# A minibinder against the helix and strand edge of a Tumebacillus amidase-domain protein

An arginine on one of the target's helices does double duty at this site: its charged tip pairs with aspartates of the starting binder, while aromatic rings rest against its side chain. The target is an N-acetylmuramoyl-L-alanine amidase domain-containing protein from Tumebacillus, possibly represented here by a single domain, and the binder is a 64-residue minibinder.

Target sequence: MGEFAGIVLHDSACPARTRAGFDFYVCKDGTVVTSQDFLDDDHVHVCVEGDFSEPIENMGLVREQMFVLVKLVLRLSSAFKFDPEKLMAHGDLCPGVEFPWHELKIRIDRPPH

Starting binder: LVKEVARRVKEALRREGYRLIAEEIIKSSGNQRIMWLKRGEQLKAVYIDAKGEVDIFKAIPLNR

In silico complex, binder last:
């Protein structure tokens, strides 16, 4: 089995509009769409449902989505032995510029027990 | 330890109607396991770490 270098994050509003760009898709309610087959030998692709190109005022489900995303990152990094802070954007506009990178990295650094 | 935890989780979920559809044992990380179990349209992705700690994600299958 190849060694993954980390996770590539996407959002579901990606301008590239690729349908084959993720291994895990985190819905707004925290449900994960996934399969047992990984697309890419070098990175795990995780898509987060949402459009993060503009400020978001009513994202009540973001909290559940963030919780699930943090757990998923930690479990993948543990299982495949990569640094959970090795998170990279798919591109300059994917996820959008309002994606909460800072909050995500704080929660990864202080994992739940 | 991990093998026994996995057996008990599989048995418990089997009693709830889930069927194991895939299992990945990652020897390089201390035999951590990822298991995918399905009941109809419901999927559970189960992670068992080297200490036997279990994390279960509510999921649905991605059809590729």
């Amino acid at each position: 089995m190849g060694e993954f270098a980390g996770i590539v994050l996407h959002d579901s509003a990606c301008p590239a509009r690729t349908r084959a760009g993720f291994d895990f898709y985190v819905c707004k309610d925290g449900t994960v769409v996934t399969s047992q087959d990984f697309l890419d030998d070098d990175h795990v692709h995780v898509c987060v449902e949402g459009d993060f190109s503009e400020p978001i005022e009513n994202m009540g489900l973001v909290r559940e989505q963030m919780f699930v995303l943090v757990k998923l990152v930690l479990r993948l990094s543990s299982a495949f032995k990569f640094d959970p802070e090795k998170l990279m954007a798919h591109g300059d506009l994917c996820p959008g510029v309002e994606f909460p990178w800072h909050e995500l990295k704080i929660r990864i650094d202080r994992p739940p027990h | 330890l991990v093998k026994e935890v996995a057996r008990r989780v599989k048995e418990a979920l089997r009693r709830e109607g889930y069927r194991l559809i895939a299992e990945e044992i990652i020897k390089s990380s201390g035999n951590q396991r990822i298991m995918w179990l399905k009941r109809g349209e419901q999927l559970k992705a189960v992670y068992i770490d080297a200490k036997g700690e279990v994390d279960i994600f509510k999921a649905i299958p991605l059809n590729r």

Every structure and verdict here comes from a computed prediction of the interface, with no affinity ever measured. Each trial makes replacements in the incumbent, the best binder so far, and is judged against it.

In the starting model, the binder's fourth strand pairs with the target backbone at V32 and T34. The binder's sheet faces the helix bearing that arginine, R75, a loop reaches target A79 and K81, and the tail lies by target F22 and D23.

## The loop at the helix end and the nearby strands

Trial 1. Binder S29 hydrogen-bonds to the backbone of target A79 and touches K81. On the fourth strand, K58 and I60 pair with the target backbone, and I60 also rests on target T31. How does S29W+K58W+I60L fare?

Prediction: The calculation disfavors it, and the starting design remains the incumbent. The variant cannot be placed reliably, so its contacts are unknown. Tryptophan may be too bulky for the serine's spot, but the three replacements cannot be judged separately.

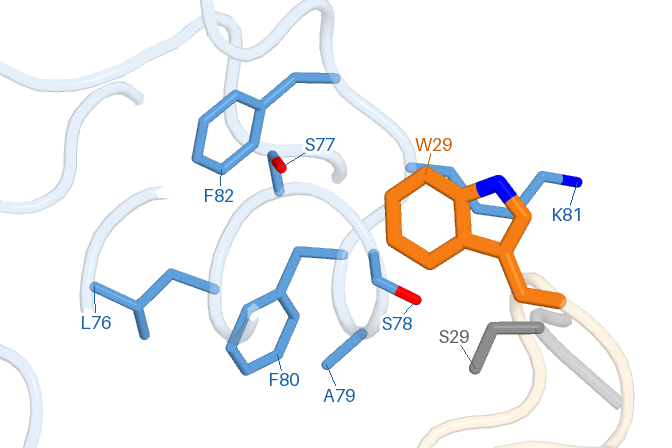
S29W laid onto the incumbent's pose near target A79, F80 and K81, with the old side chain gray, the new one orange and target residues blue. These views use one predicted model apiece and draw its polar contacts as dashes; the text follows the consensus of the predictions, so the two can differ.

Trial 2. Binder Y47, on the third strand, lies against target R75 and L76, while S29 bonds to target A79 and K58 to target V32. What follows from S29E+Y47W+K58A?

Prediction: This combination is disfavored, with no dependable binding geometry. A larger ring could crowd the helix, though the added acid and the lost lysine also make the binder more negative, and either could matter.

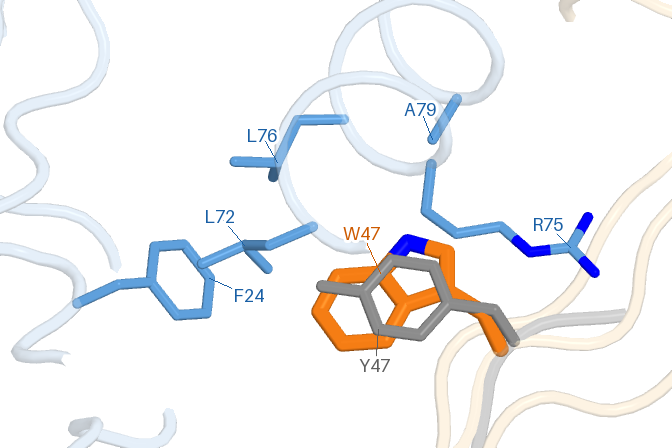
Y47W beside target F24, L72, R75 and L76.

Trial 3. Binder I26, on the first strand, touches target A79 and F80. Binder F57 sits among target V32, V68, K71, L72 and R75, next to the backbone bond made by K58. Does I26F+F57Y+K58F improve on the incumbent?

Prediction: No, the calculation disfavors it and settles on no clear arrangement. One possible cost is carrying a tyrosine hydroxyl into a largely nonpolar pocket, but the new phenylalanines may contribute too.

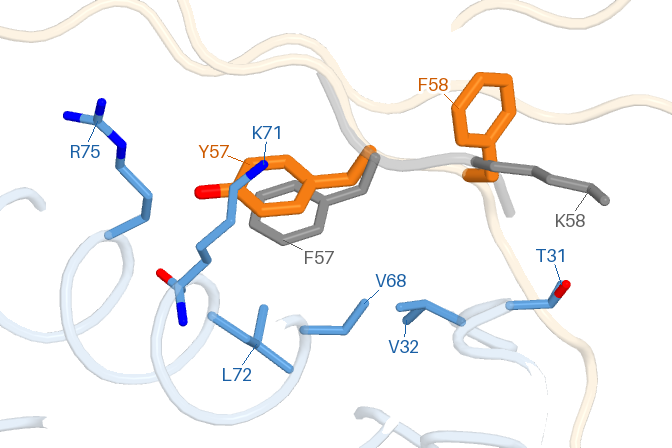
F57Y and K58F overlaid on the incumbent's pose, with target T31, V32, V68, L72 and R75.

Trial 4. What happens with S29E alone, which puts an acid where the binder's serine meets target A79 and K81?

Prediction: It is disfavored, and its position on the target is uncertain. Glutamate might seem a natural partner for the lysine, but unlike serine it cannot donate a side-chain hydrogen bond to a backbone carbonyl. That loss may outweigh any charge attraction.

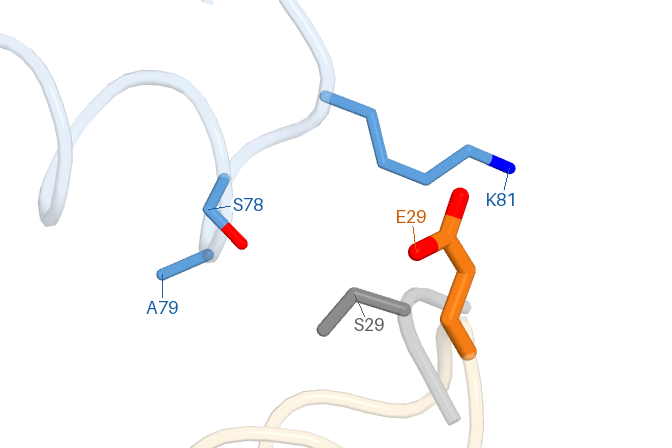
S29E superimposed on the incumbent's pose beside target S78, A79 and K81.

Trial 5. Binder I26 contacts target A79 and F80, whereas the binder's loop residues K27 and K51 have no steady partner. Where does I26F+K27P+K51Y stand?

Prediction: The calculation favors the incumbent, and the variant yields no trustworthy contacts. Proline could bend the start of the loop, or phenylalanine could fit poorly at the helix end. Neither effect is isolated.

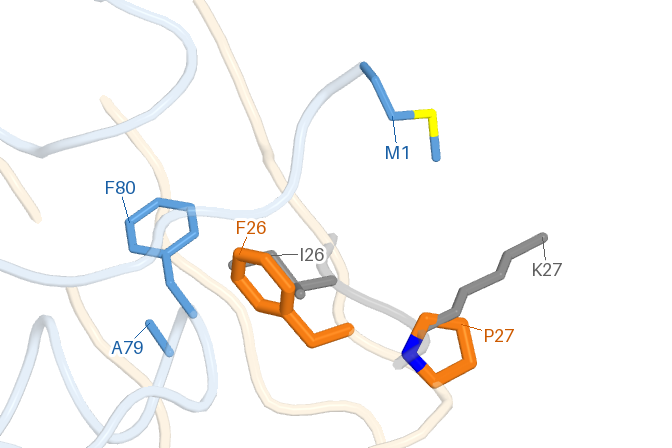
I26F and K27P near target M1, A79 and F80.

Trial 6. Binder D55 forms salt bridges with target K71 and R75, I26 leans on target A79 and F80, and I60 on target T31. What is the effect of placing amides at all three, I26N+D55Q+I60Q?

Prediction: The set is disfavored and has no well-defined placement. It removes a complementary charge and turns two nonpolar side chains polar, so several losses plausibly add up.

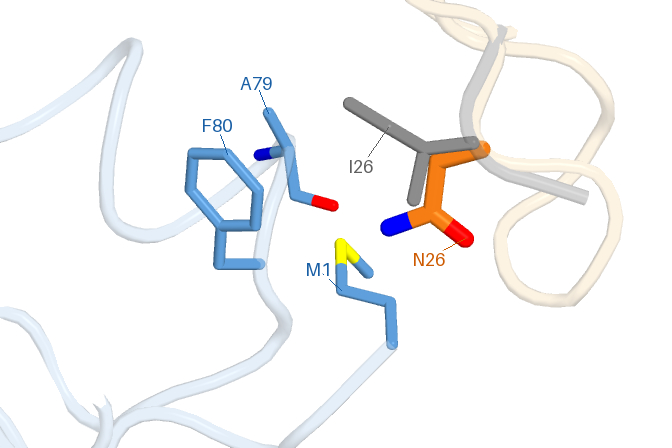
I26N laid onto the incumbent's pose by target M1, A79 and F80.

Trial 7. In the binder's loop, S28 makes a backbone hydrogen bond with target K81, and S29 bonds to target A79. Binder A59 rests on target V32. How is S28Q+S29W+A59S judged?

Prediction: It is disfavored by the calculation, which leaves the new contacts unresolved. Larger residues may disturb the loop, and a hydroxyl may suit the valine less well than alanine's plain methyl group.

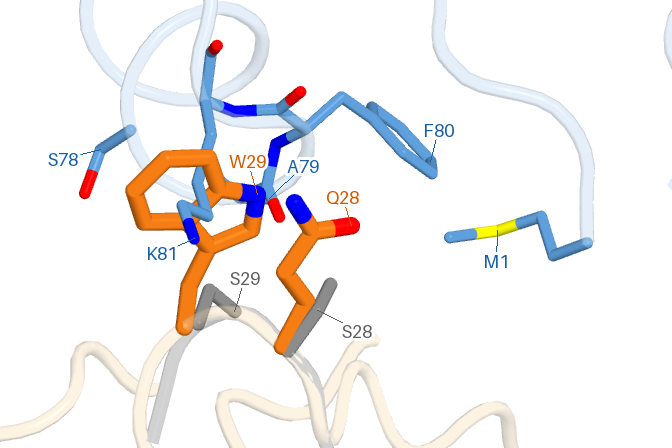
S28Q and S29W overlaid on the incumbent's pose, with target S78, A79, F80 and K81.

## The tail, the pairing strand and the loop

Trial 8. The binder's terminal R64 forms a salt bridge with target D23, hydrogen-bonds to target S35 and the backbone of F22 and D37, and touches L39. What does R64N do?

Prediction: The replacement is disfavored, and no reliable complex emerges. Asparagine is neutral and much shorter, so it probably cannot span the partners that arginine reaches.

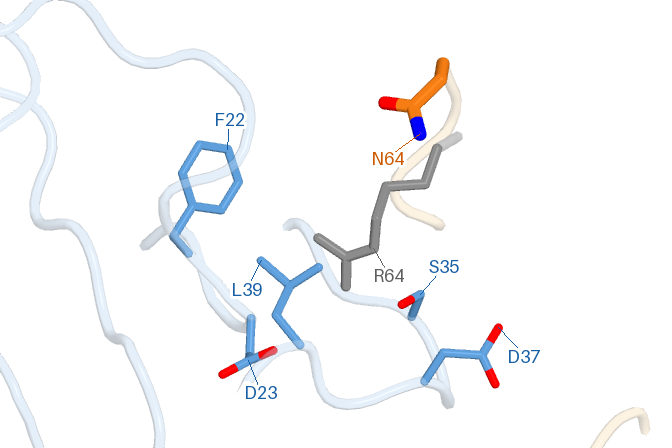
R64N superimposed on the incumbent's pose among target F22, D23, S35, D37 and L39.

Trial 9. Binder K58 meets target V32 only through a backbone hydrogen bond. Does K58Q make a difference?

Prediction: Yes, the calculation disfavors it and cannot position it with confidence. The contacts do not explain this, since glutamine offers the same backbone groups.

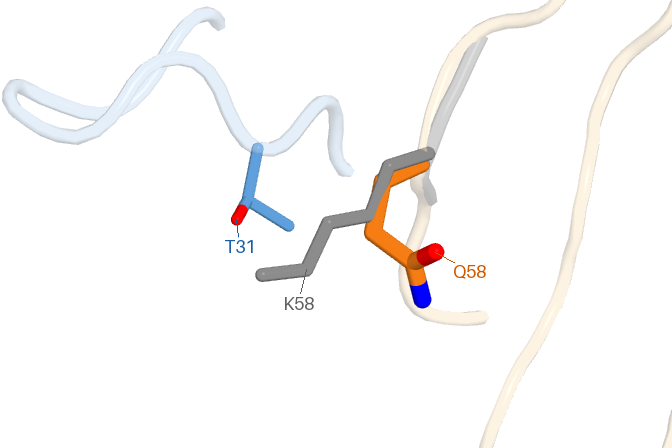
K58Q next to target T31.

Trial 10. S29A trims the binder serine that bonds to target A79 and touches K81. How does the smaller residue compare?

Prediction: Alanine is disfavored, leaving the binding geometry uncertain. Crowding is an unlikely cause here. Alanine, glutamate and tryptophan all lack serine's short hydroxyl, which suggests that this group helps seat the loop.

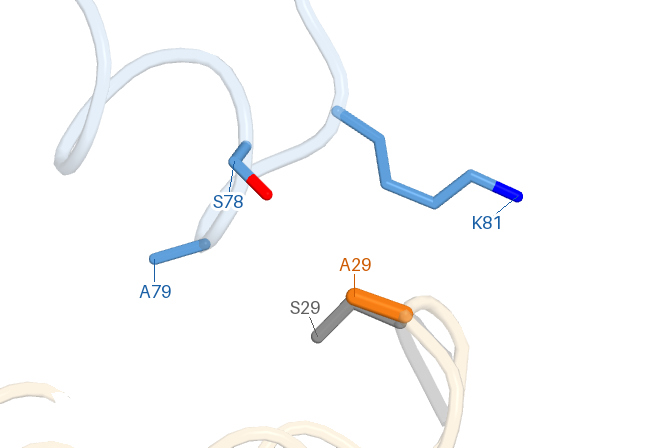
S29A beside target S78, A79 and K81.

Trial 11. Binder A22, on the first strand, touches target Q36, S28 bonds to target K81, and L43, on the third strand, only grazes target T34. What comes of A22Y+S28N+L43Q?

Prediction: The incumbent is favored over this variant, whose contacts cannot be read reliably. Tyrosine might overfill the alanine's space, or asparagine might alter the loop's shape, but no single cause can be assigned.

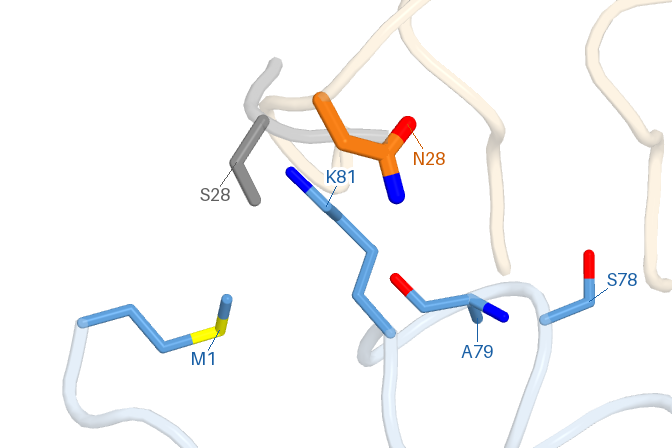
S28N laid onto the incumbent's pose near target S78, A79 and K81.

Trial 12. In the binder's tail, L62 nestles against target F22, V33 and T34 and pairs with the T34 backbone. How does L62V fare?

Prediction: The calculation disfavors valine and finds no convincing placement. Although still nonpolar, valine is shorter and branches closer to the backbone, so it may fall short of the surface that leucine covers.

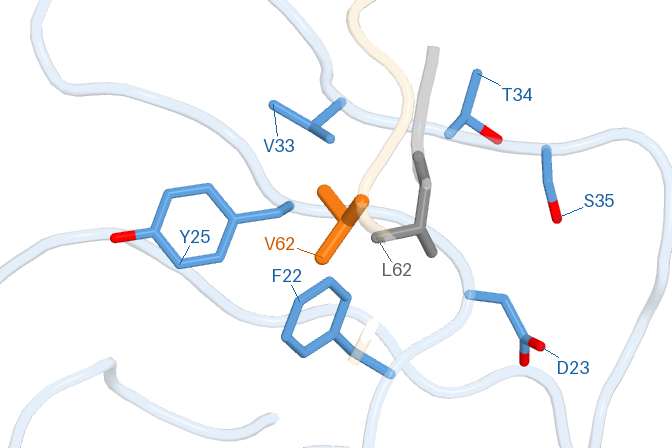
L62V overlaid on the incumbent's pose, with target F22, V33 and T34.

## The face of the sheet and its margins

Trial 13. Binder F57 lies against target V32, V68 and L72, as well as the positively charged K71 and R75. What is the verdict on F57E?

Prediction: It is disfavored, with no dependable model of the contacts. Despite the charges at its rim, the pocket is mostly hydrocarbon. Glutamate probably gives up the ring's packing and pays a price for shedding water.

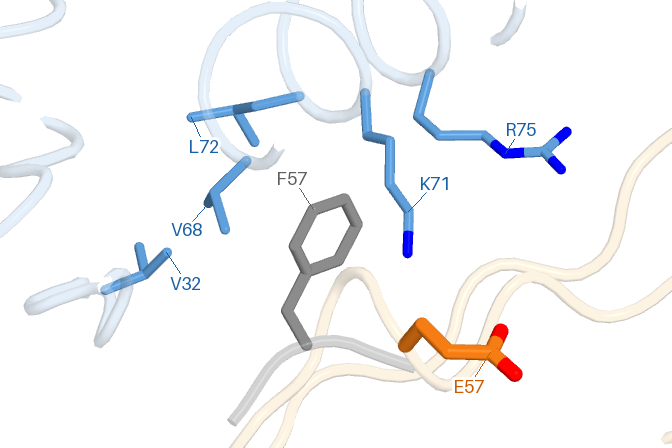
F57E superimposed on the incumbent's pose among target V32, V68, K71, L72 and R75.

Trial 14. I26V removes one carbon from the binder side chain that touches target A79 and F80. Which residue does the calculation prefer?

Prediction: Isoleucine is favored, and the valine variant has no secure position. Variants containing phenylalanine or asparagine here also lose, consistent with a need for isoleucine's size and shape, although only valine is tested alone.

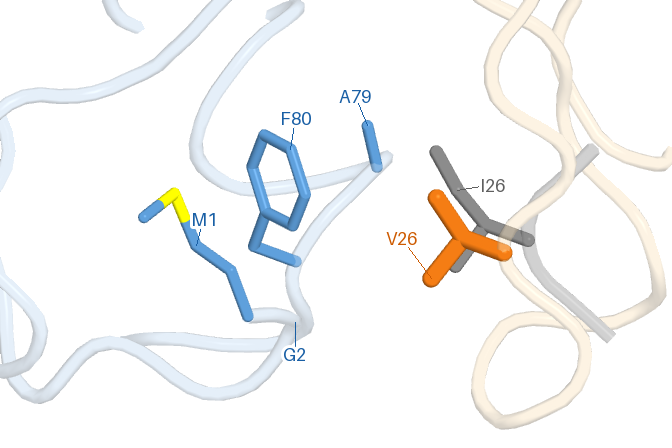
I26V near target M1, A79 and F80.

Trial 15. Binder I21, on the first strand, brushes target Q36. Binder I60 rests on target T31 while pairing with V32 and T34, and binder R64 reaches the polar cluster around target D23. How does I21L+I60N+R64H compare?

Prediction: The calculation disfavors it, so the starting design is still the incumbent. Its contacts are undetermined. Less nonpolar packing on the strand and a shorter reach from the tail are both plausible costs.

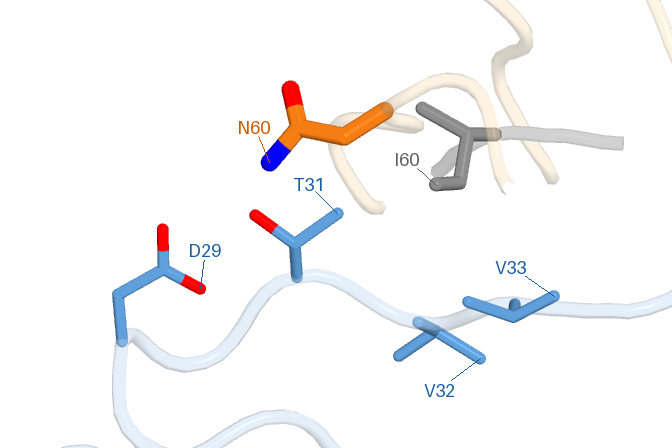
I60N laid onto the incumbent's pose beside target T31, V32 and V33.

Trial 16. Binder A45, on the third strand, makes no steady contact with the target. What is the effect of A45L?

Prediction: It is strongly favored by the calculation and becomes the incumbent. L45 now packs against target F24, suggesting that leucine fills a nonpolar gap that alanine leaves open.

Contacts shift elsewhere as well. Binder Q32 gains contact with target A79, binder W36 hydrogen-bonds to the backbone of target S35, and binder Y47 reaches target L72, while binder L62 loses touch with target F22. The sheet appears to settle a little differently around the added side chain.

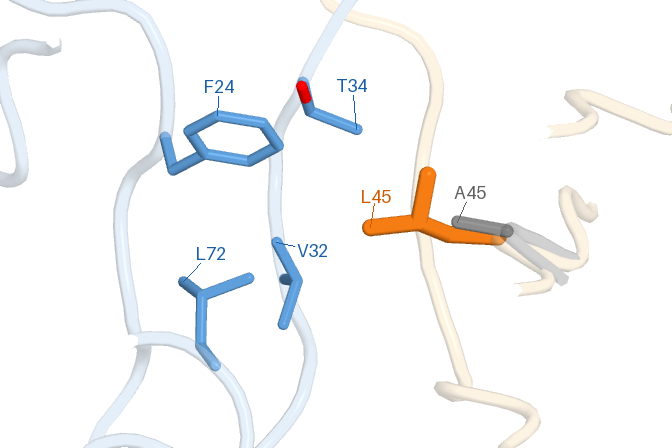
A45L with target F24, V32, T34 and L72.

Trial 17. With L45 carried forward, binder Y47 lies against target L72, R75 and L76. Binder E24, on the first strand, touches target M1, and R14, in the binder's helix, has no steady partner. Where does R14K+E24L+Y47F stand?

Prediction: The calculation favors it, and all three replacements are kept. Binder L24 rests on target F80, F47 retains the tyrosine's partners, and K14 still makes no steady contact. Leucine plausibly extends the nonpolar cover over F80, and losing the tyrosine hydroxyl may make the ring easier to bury. Because the replacements arrive together, none can take the credit alone.

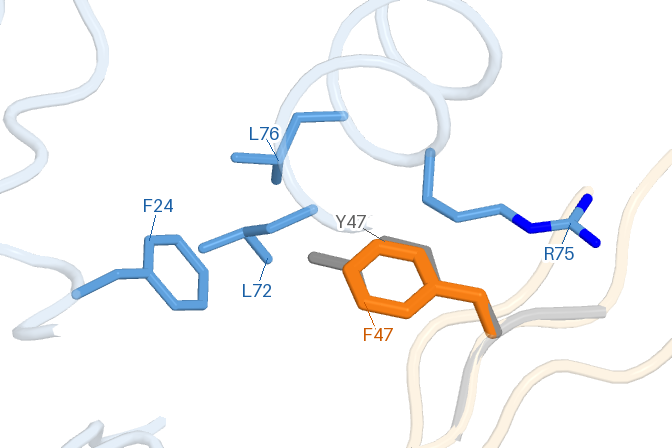
Y47F beside target F24, L72, R75 and L76.

## The whole interface

The best design overall carries R14K+E24L+A45L+Y47F. The calculation favors it over the start by a wide margin and models its interface with confidence.

Final binder: LVKEVARRVKEALKREGYRLIAELIIKSSGNQRIMWLKRGEQLKLVFIDAKGEVDIFKAIPLNR

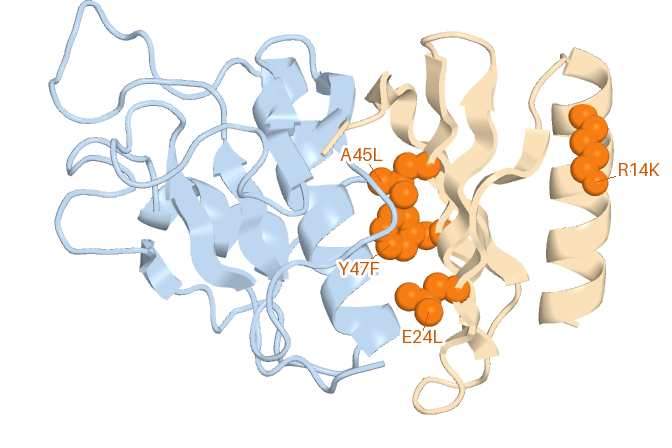
The whole final complex, with the target pale blue, the binder pale orange and the side chains that differ from the start as orange spheres.

The predictions favor a binder whose sheet presents a well-filled nonpolar face. The clearest evidence is for leucine at binder position 45, reaching target F24. Around it, binder F57 occupies the pocket by target V32, V68 and L72, and binder F47 lies along target L72, R75 and L76. The binder's aliphatic L24, I26 and I34 gather around target F80.

Polar contacts frame this face in the favored model. Binder K58, I60 and L62 pair with the target backbone at V32 and T34, with lysine preferred to glutamine at 58 and leucine to valine at 62. Binder D49 and D55 offer acids to target R75, and D55 also to K71, though neither is tested alone. At the helix end, a small hydroxyl at binder position 29 suits target A79. In the tail, a long arginine at 64 reaches target S35 and the backbone of F22 and D37, although its salt bridge to D23 is absent from the final model.

The predictions argue against an acid at binder position 57, against shortening I26, L62 or R64, and against removing the hydroxyl of S29. These losses all occur in the starting design, which may be unusually sensitive to change, so their cost once L45 is in place is unknown.